An antibody Fv against Paenibacillus exosporium protein C

The surface that this antibody Fv covers on exosporium protein C from Paenibacillus consists of several beta strands and an adjoining proline-rich loop, with hydrophobic side chains lying among polar and charged ones. All complexes described here are computed models, and the binding outcomes are predicted from them rather than measured.

The target sequence is: MVVNLLAATSSIPSRTAGGILPISVPITPQVAVLASANLTLPMDSPLDNRVELNATIGIAAIQNIPQVIFRLYRDGTPIFSSRQGLQNAAEQFYVIRLITADFNVPPGAHIYSLSVEVTGQNQPAAVAGPITLSALAFGPVSN

The starting Fv is: VH: QVQLKESGPGLVAPSQSLSITCTVSGFSLTDFTVNWVRQPPGKGLEWLGMINMEGNAAYNSALKSRLSISKDNSKSQVFLKMNSLHTDDTARYYCARDNLLAFAYWGQGTTLTVSS VL: DIQMTQSPASLSASVGETVTITCRASGNIYKQLAWYQQKQGKSPQLLVYYVNRLADGVPSRFSGSGSGTQYSLKINSLQPEDFGSYYCQHNYIAPYTFGGGTKLEIK

A model of the two together, with the target as the first chain:
């Protein structure tokens, strides 16, 4: 199927592991927003569209075996979530990829955001980078 | 159109309990976190707590022993309950929708006066 | 808990002037900072979020800046409707505390 690229955006708060001061992962229902990116679809965009999302997160277990939840949002509405168990000790550091699509996105300005939270007490985790978020919007070629 | 509206008793005696209802429209409580904020007369804004999409709540630690936040998704209502009221709890109480990065939509607020 | 220190507490300015309000966080809030305007007897209204992104319908004379612990709201070419109170807020980690407010009075 032939498609048009309607819009693209990225947010790269960190390109490197350990390149930022670690962000402590808060306990549910609190979240830490790791990245946000503006995506503006042209006003004539077809509603039959999709936005492909990619995120990369460097994260570490600090103590015990944390379970972390990553979420992606459009304009504050959750559109994707995942769980990741983290080991500490030698396998402490992880690079997590999140890949999904959002569909039928209205024309105009949107914000895609990435958050993290940890479940359970005394299960600390920290984000030390990298942190990337990108969004690519595609629509059908018009007649 | 996103709207939030608070309703409460207006005047309450000290040591009694408060119940304020936030009725929402234009969005589902399964999609957004709702926050509670209060403002004493002539003073600034104080965050009270929140309830997320799944019904998990968190509270301002200074008030946690007296606060309870719950919701009814089918009625589009969020409830704030506060026990053991003091005159210092006199304030305008707001609910606000959390758009993750900010509170973009606020109710008009409802005034609570705690007085003997 | 992260505390927000906002200054000045009050400010008088004439129409057409440019004013700046500052907000300092007691710890890094990773650009998760919003600004609200509150007119007398009304609810707060969002002006700026994620440091420098304008809410819908907010005039371009408003702008935000900052990173780490230091943030500012700038109002260019002040208009009569801009008088009121302004609050910063972080939304990084609960409690989502507000600054003490700035009352902007028009001369």
């Amino acid at each position: 199927m032939v498609v048009n690229l309607l819009a693209a955006t990225s947010s790269i708060p960190s390109r490197t592991a350990g390149g930022i001061l670690p962000i402590s992962v808060p306990i549910t229902p609190q979240v830490a927003v790791l990245a946000s990116a503006n995506l503006t679809l042209p006003m004539d965009s077809p509603l039959d569209n999709r936005v492909e999302l990619n995120a990369t997160i460097g994260i570490a277990a600090i103590q015990n075996i944390p379970q972390v939840i990553f979420r992606l949002y459009r304009d504050g509405t959750p559109i994707f979530s995942s769980r990741q168990g983290l080991q500490n000790a030698a396998e402490q550091f992880y690079v997590i990829r999140l890949i999904t699509a959002d569909f039928n996105v209205p024309p105009g300005a949107h914000i895609y955001s990435l958050s993290v939270e940890v479940t359970g007490q005394n299960q600390p985790a920290a984000v030390a980078g990298p942190i990337t978020l990108s969004a690519l919007a595609f629509g059908p070629v018009s007649n | 159109q996103v709207q939030l509206k608070e309703s409460g008793p207006g005047l309450v005696a000290p040591s009694q309990s408060l119940s304020i209802t936030c009725t929402v429209s234009g969005f589902s409580l399964t999609d957004f976190t709702v926050n509670w904020v209060r403002q004493p007369p002539g003073k600034g804004l104080e965050w009270l707590g929140m309830i997320n999409m799944e019904g998990n709540a968190a509270y301002n630690s200074a008030l946690k022993s007296r606060l309870s936040i719950s919701k009814d998704n089918s009625k589009s209502q969020v409830f704030l309950k506060m026990n053991s009221l003091h005159t210092d709890d006199t304030a305008r109480y707001y609910c606000a929708r959390d758009n993750l990065l900010a509170f973009a939509y606020w109710g008009q607020g409802t005034t609570l006066t705690v007085s003997s | 808990d992260i505390q927000m220190t906002q200054s000045p507490a009050s400010l008088s300015a004439s129409v057409g002037e440019t004013v700046t309000i500052t907000c300092r966080a007691s710890g890094n809030i990773y650009k998760q900072l919003a600004w609200y305007q509150q007119k007398q007897g009304k609810s707060p209204q969002l002006l700026v979020y994620y440091v420098n992104r304008l809410a819908d319908g907010v005039p371009s004379r408003f702008s935000g800046s900052g990173s780490g612990t230091q943030y500012s709201l700038k109002i260019n070419s002040l208009q009569p409707e801009d008088f009121g109170s302004y609050y910063c807020q972080h939304n990084y980690i609960a409690p989502y505390t507000f600054g003490g407010g700035t009352k902007l009075e028009i001369k």

Binder residues are marked HC for the heavy chain or LC for the light chain, and numbering runs sequentially along each chain. In the starting model, HC CDR2 and LC CDR3 meet the target loop around Pro29 and Gln30, while HC CDR1 and CDR3 rest on the strands. Each mutant is made from the best design so far, called the parent, and is compared with it.

The LC I93V mutant is predicted to bind more weakly than the starting design. LC Ile93, in CDR3, lies against target Pro26, and with valine the model finds no reliable binding arrangement. Valine is one carbon smaller and may fall short of the proline ring, so isoleucine stays.

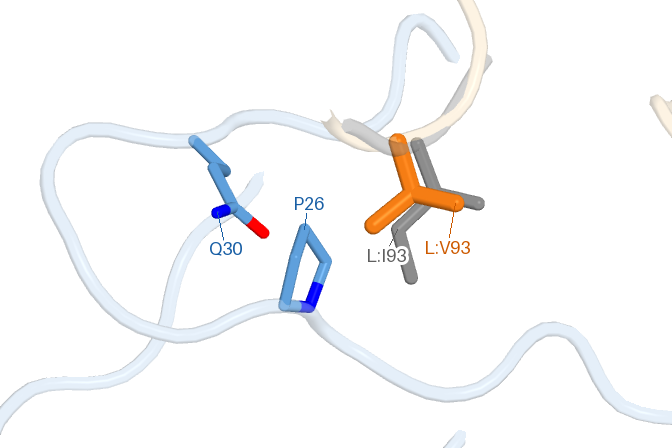
LC I93V is shown with the old side chain gray, the new one orange, and target Pro26 and Gln30 blue. Dashes in these pictures mark polar contacts in a single prediction; a bond that most other predictions lack is treated as absent in the text.

The HC E54I swap is predicted to bind far worse. HC Glu54, in CDR2, forms a salt bridge with target Arg71. Isoleucine has no charge to offer the arginine, a likely reason why this mutant cannot be placed with confidence.

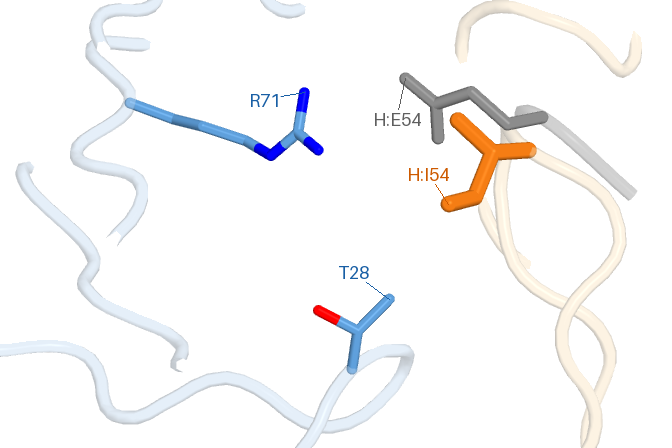
HC E54I is overlaid on the parent's pose beside target Thr28 and Arg71.

LC A94Q is disfavored by the calculation. The methyl group of LC Ala94, in CDR3, sits against target Gln30. Glutamine could in principle add hydrogen bonds, but no dependable complex emerges, perhaps because the longer side chain lacks room beside the loop.

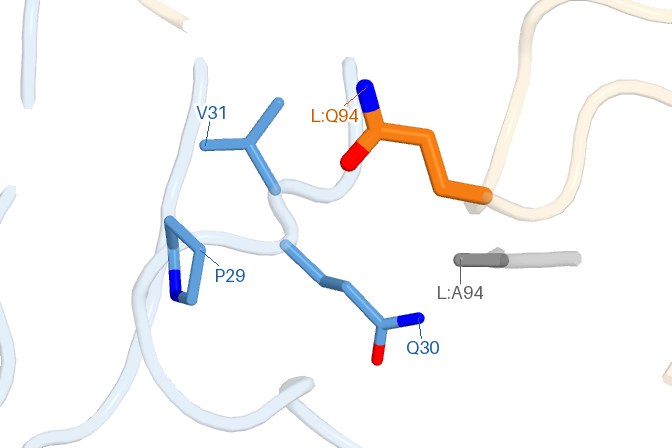
LC A94Q appears with target Pro29, Gln30 and Val31.

With HC F32I, the Fv is predicted to bind worse. HC Phe32, in CDR1, covers target Gly76 and Thr77, whereas the mutant's position is uncertain. Glycine leaves its backbone exposed, and a flat ring probably fits that surface better than a branched chain does.

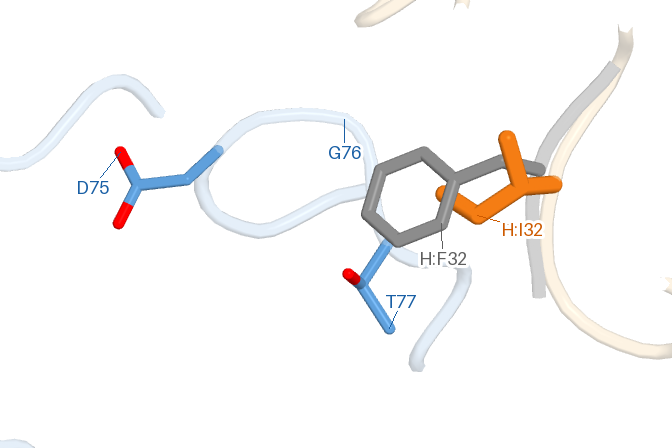
HC F32I is drawn near target Asp75, Gly76 and Thr77.

The LC A94Y mutant is predicted to bind more weakly. The alanine contact with target Gln30 gives way to a poorly defined complex. Since glutamine and tyrosine differ in chemistry but are both much larger than alanine, size is the simplest inference.

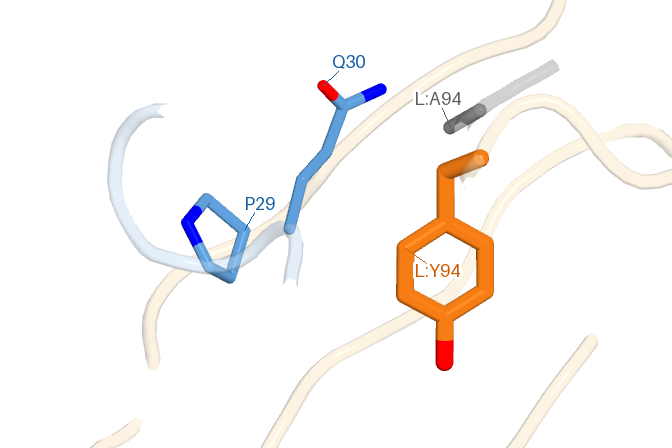
Target Pro29 and Gln30 are shown around LC A94Y.

LC R53K is predicted to bind about as well as the parent. LC Arg53, in CDR2, leans on target Asn38 and hydrogen bonds to it, while lysine only grazes that residue. This contact therefore seems to contribute little, at least while the positive charge remains. Arginine is kept.

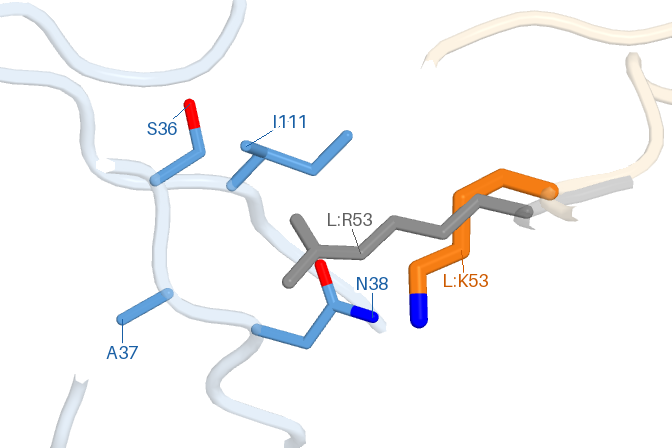
LC R53K appears beside target Ser36, Asn38 and Ile111.

The calculation disfavors HC F32S. Serine has little surface with which to replace the phenylalanine ring over target Gly76 and Thr77, and the mutant has no trustworthy placement. Together with the isoleucine result, this suggests a need for a broad aromatic face.

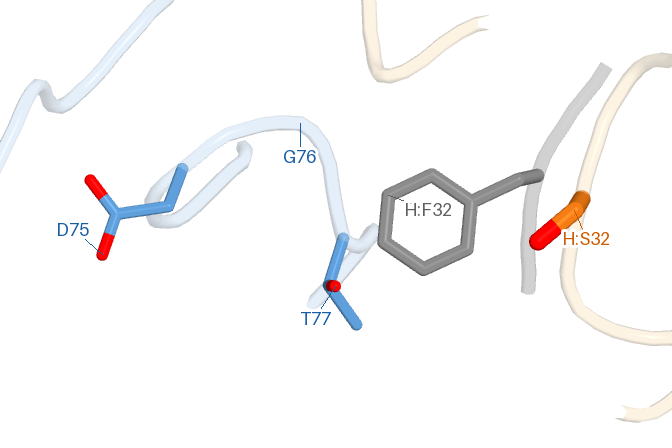
HC F32S is shown with target Asp75, Gly76 and Thr77.

The HC A57T mutant is predicted to bind better and becomes the parent. At this CDR2 position, alanine and threonine alike only brush target Pro29. Elsewhere, packing is lost between LC Arg53 and target Asn38, and between LC Tyr92 and target Ile23. The contacts do not explain the gain.

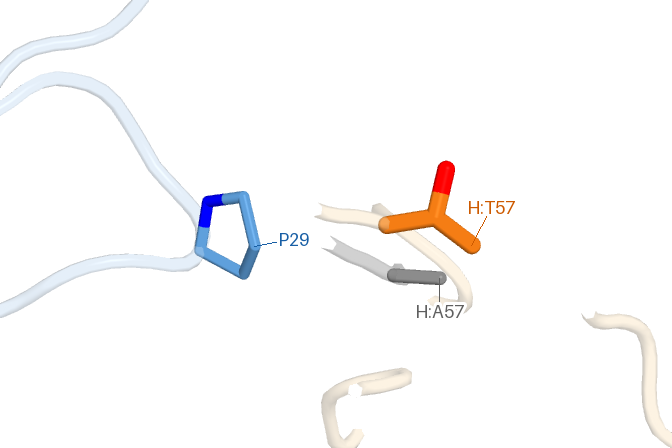
HC A57T is drawn next to target Pro29.

On this new parent, HC N52M is predicted to bind far more weakly. HC Asn52, in CDR2, nestles against target Pro29, and methionine leaves the complex unresolved. Its longer, nonpolar chain may fit badly where several HC residues gather around the same proline.

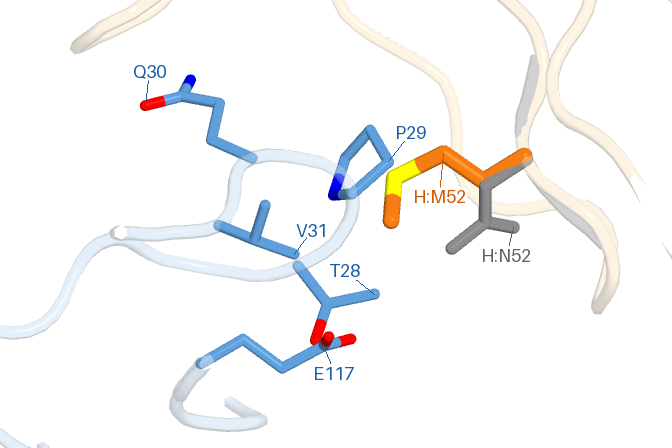
HC N52M is laid onto the parent's pose near target Thr28, Pro29, Gln30 and Glu117.

HC N52I is strongly disfavored by the calculation. No credible arrangement replaces the asparagine contact with target Pro29. Isoleucine is shorter than methionine, so length alone seems an insufficient explanation; bulk or the missing amide may matter.

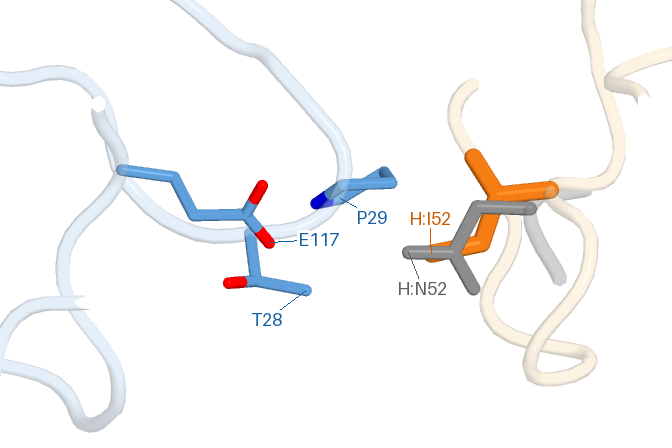
HC N52I appears with target Thr28, Pro29 and Glu117.

The HC N52F swap is predicted to bind much worse. Aromatic rings often stack on proline, yet this mutant cannot be seated reliably against target Pro29. All three replacements are bulkier and less polar than asparagine, which points to a compact polar residue without separating size from polarity.

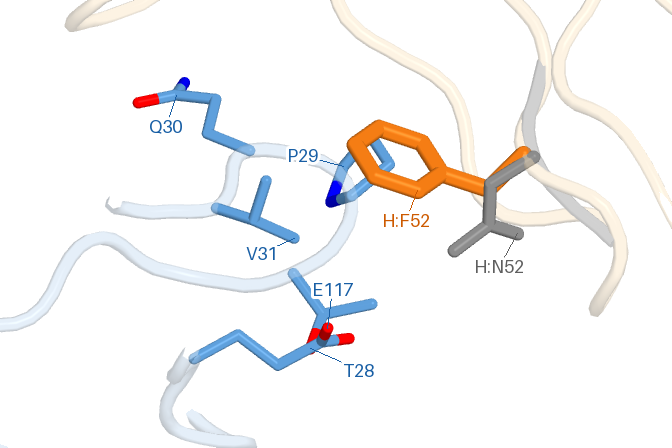
HC N52F is superimposed on the parent's pose with target Thr28, Pro29, Gln30 and Glu117.

With HC L100Y, predicted binding is far weaker. HC Leu100, in CDR3, makes hydrophobic contact with target Val33 and Tyr73 on the strands. The mutant's placement is doubtful, possibly because the long, rigid phenol group does not fit the space that leucine fills.

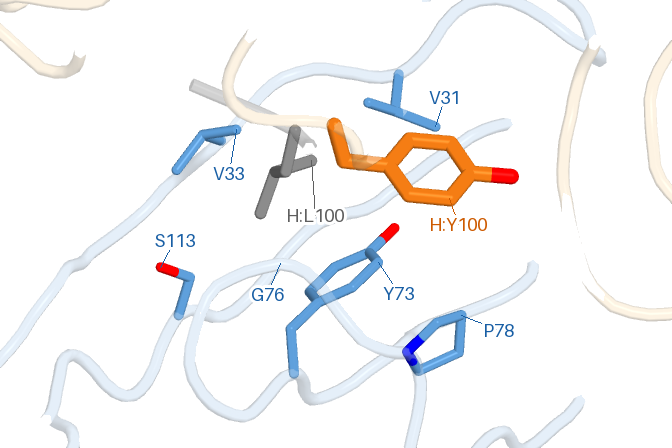
HC L100Y is shown among target Val33, Tyr73, Pro78 and Ser113.

The HC L101F mutant is predicted to bind more tightly and is carried forward. In the parent, this CDR3 leucine touches target Val33; phenylalanine instead meets target Ile111, and HC Met53 gains contact with target Arg71. The larger ring plausibly covers the hydrophobic part of the strands more fully.

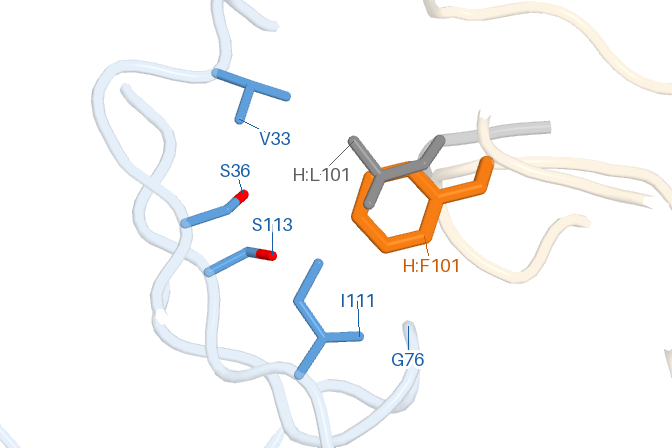
HC L101F is drawn with target Val33, Ser36, Ile111 and Ser113.

HC F101Q is predicted to bind far worse than that parent. The swap removes the ring from target Ile111, and no convincing complex is found. A polar amide is presumably a poor partner for a patch that accepts leucine and phenylalanine, and HC Phe101 stays.

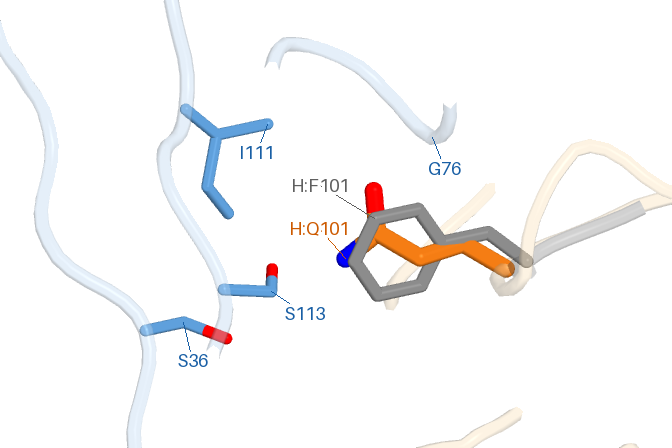
HC F101Q appears near target Ser36, Ile111 and Ser113.

The LC Y30N swap is predicted to bind far better and joins the parent. LC Tyr30, in CDR1, contacts target Pro22 and Ile23 in the starting model but has no consistent partner by this stage. Asparagine hydrogen bonds to the backbone of target Val33, and LC Tyr92 gains packing against target Ala32. The short amide seems well suited to reach the strand backbone, and removing the ring may let nearby LC residues settle closer.

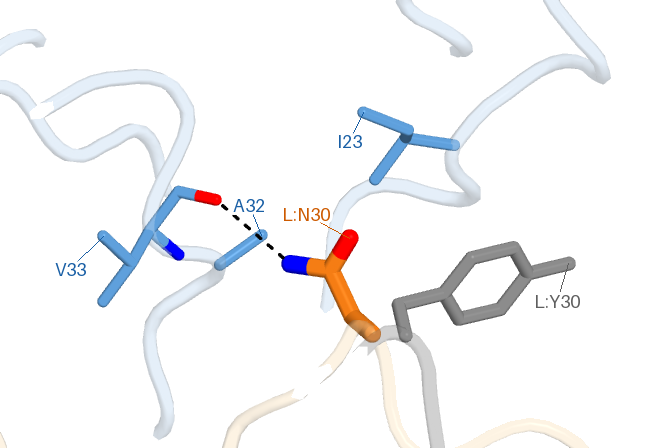
LC Y30N is shown with the old binder laid onto the new pose, beside target Ile23, Ala32 and Val33.

HC L100H leaves predicted binding essentially unchanged. Histidine keeps the contact with target Tyr73 but gives up target Val33. New packing joins HC Phe32 to target Gly76, HC Phe101 to target Ser36 and LC Asn30 to target Ile23, while LC Arg53 leaves target Ile111. These shifts may cancel, and the tolerance of a smaller ring suggests that tyrosine is simply too large. Leucine is retained.

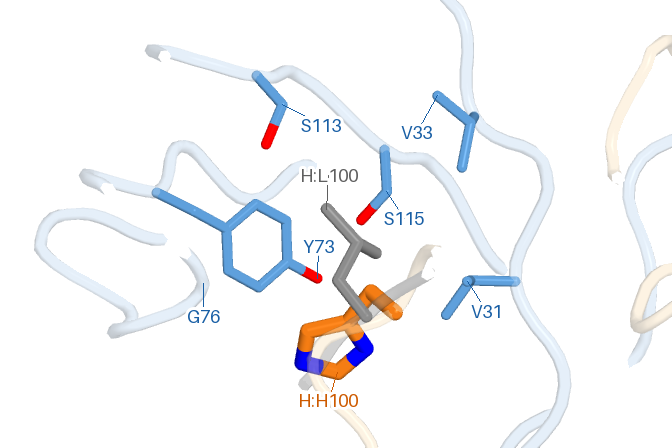
HC L100H is drawn among target Val33, Tyr73, Ser113 and Ser115.

The HC E54W mutant is predicted to bind much more weakly. Tryptophan trades the salt bridge for packing against target Ile69 and Arg71. HC Asn52 and Asn56 gain hydrogen bonds to target Thr28, and HC Phe101 regains target Ile111. However, LC Asn30 and Gln32 lose their bonds to the target backbone at Val33 and Val31, respectively, and LC Gln32 parts from target Ala32. The added contacts apparently cannot repay these losses, and as with isoleucine, the missing charge is a likely cause.

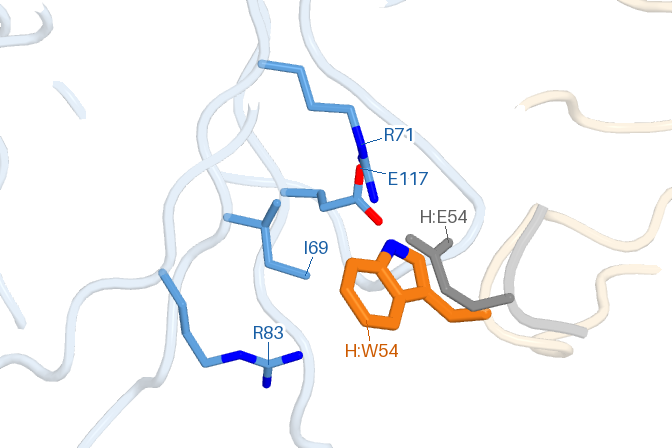
HC E54W appears with target Ile69, Arg71, Arg83 and Glu117.

The best design overall combines HC A57T, HC L101F and LC Y30N. It is predicted to bind far better than the starting Fv, and its interface is modelled with confidence.

Its sequence is: VH: QVQLKESGPGLVAPSQSLSITCTVSGFSLTDFTVNWVRQPPGKGLEWLGMINMEGNTAYNSALKSRLSISKDNSKSQVFLKMNSLHTDDTARYYCARDNLFAFAYWGQGTTLTVSS VL: DIQMTQSPASLSASVGETVTITCRASGNINKQLAWYQQKQGKSPQLLVYYVNRLADGVPSRFSGSGSGTQYSLKINSLQPEDFGSYYCQHNYIAPYTFGGGTKLEIK

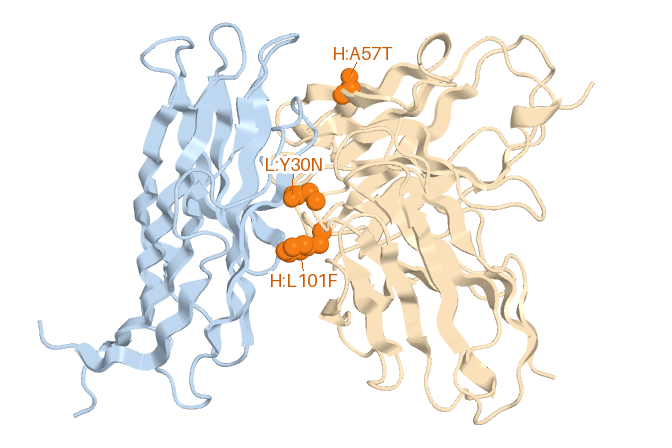
The whole final complex is shown with the target pale blue, the binder pale orange, and the side chains from HC A57T, HC L101F and LC Y30N as orange spheres.

On the strands of this target, the predictions favor a binder that combines a charge pair with well-fitted hydrophobic contacts. HC Glu54 supplies the acid opposite target Arg71. HC Phe32 offers an aromatic face to target Thr77 and Pro78, a medium-sized residue at HC position 100 meets target Tyr73, and a large hydrophobic one at HC position 101 lies on target Val33 and Ser113 in the final model. The amides of LC Asn30 and Gln32 hydrogen bond to the target backbone around Val33.

At the target loop, the predictions favor compact residues, with HC Asn52 against target Pro29 and LC Ala94 against target Gln30. They also prefer isoleucine to valine at LC position 93 and, for unclear reasons, threonine to alanine at HC position 57, while LC position 53 accepts either arginine or lysine. They disfavor replacing the acid with a hydrophobic residue, enlarging HC Asn52 or LC Ala94, removing the ring of HC Phe32, and placing tyrosine at HC position 100 or glutamine at HC position 101.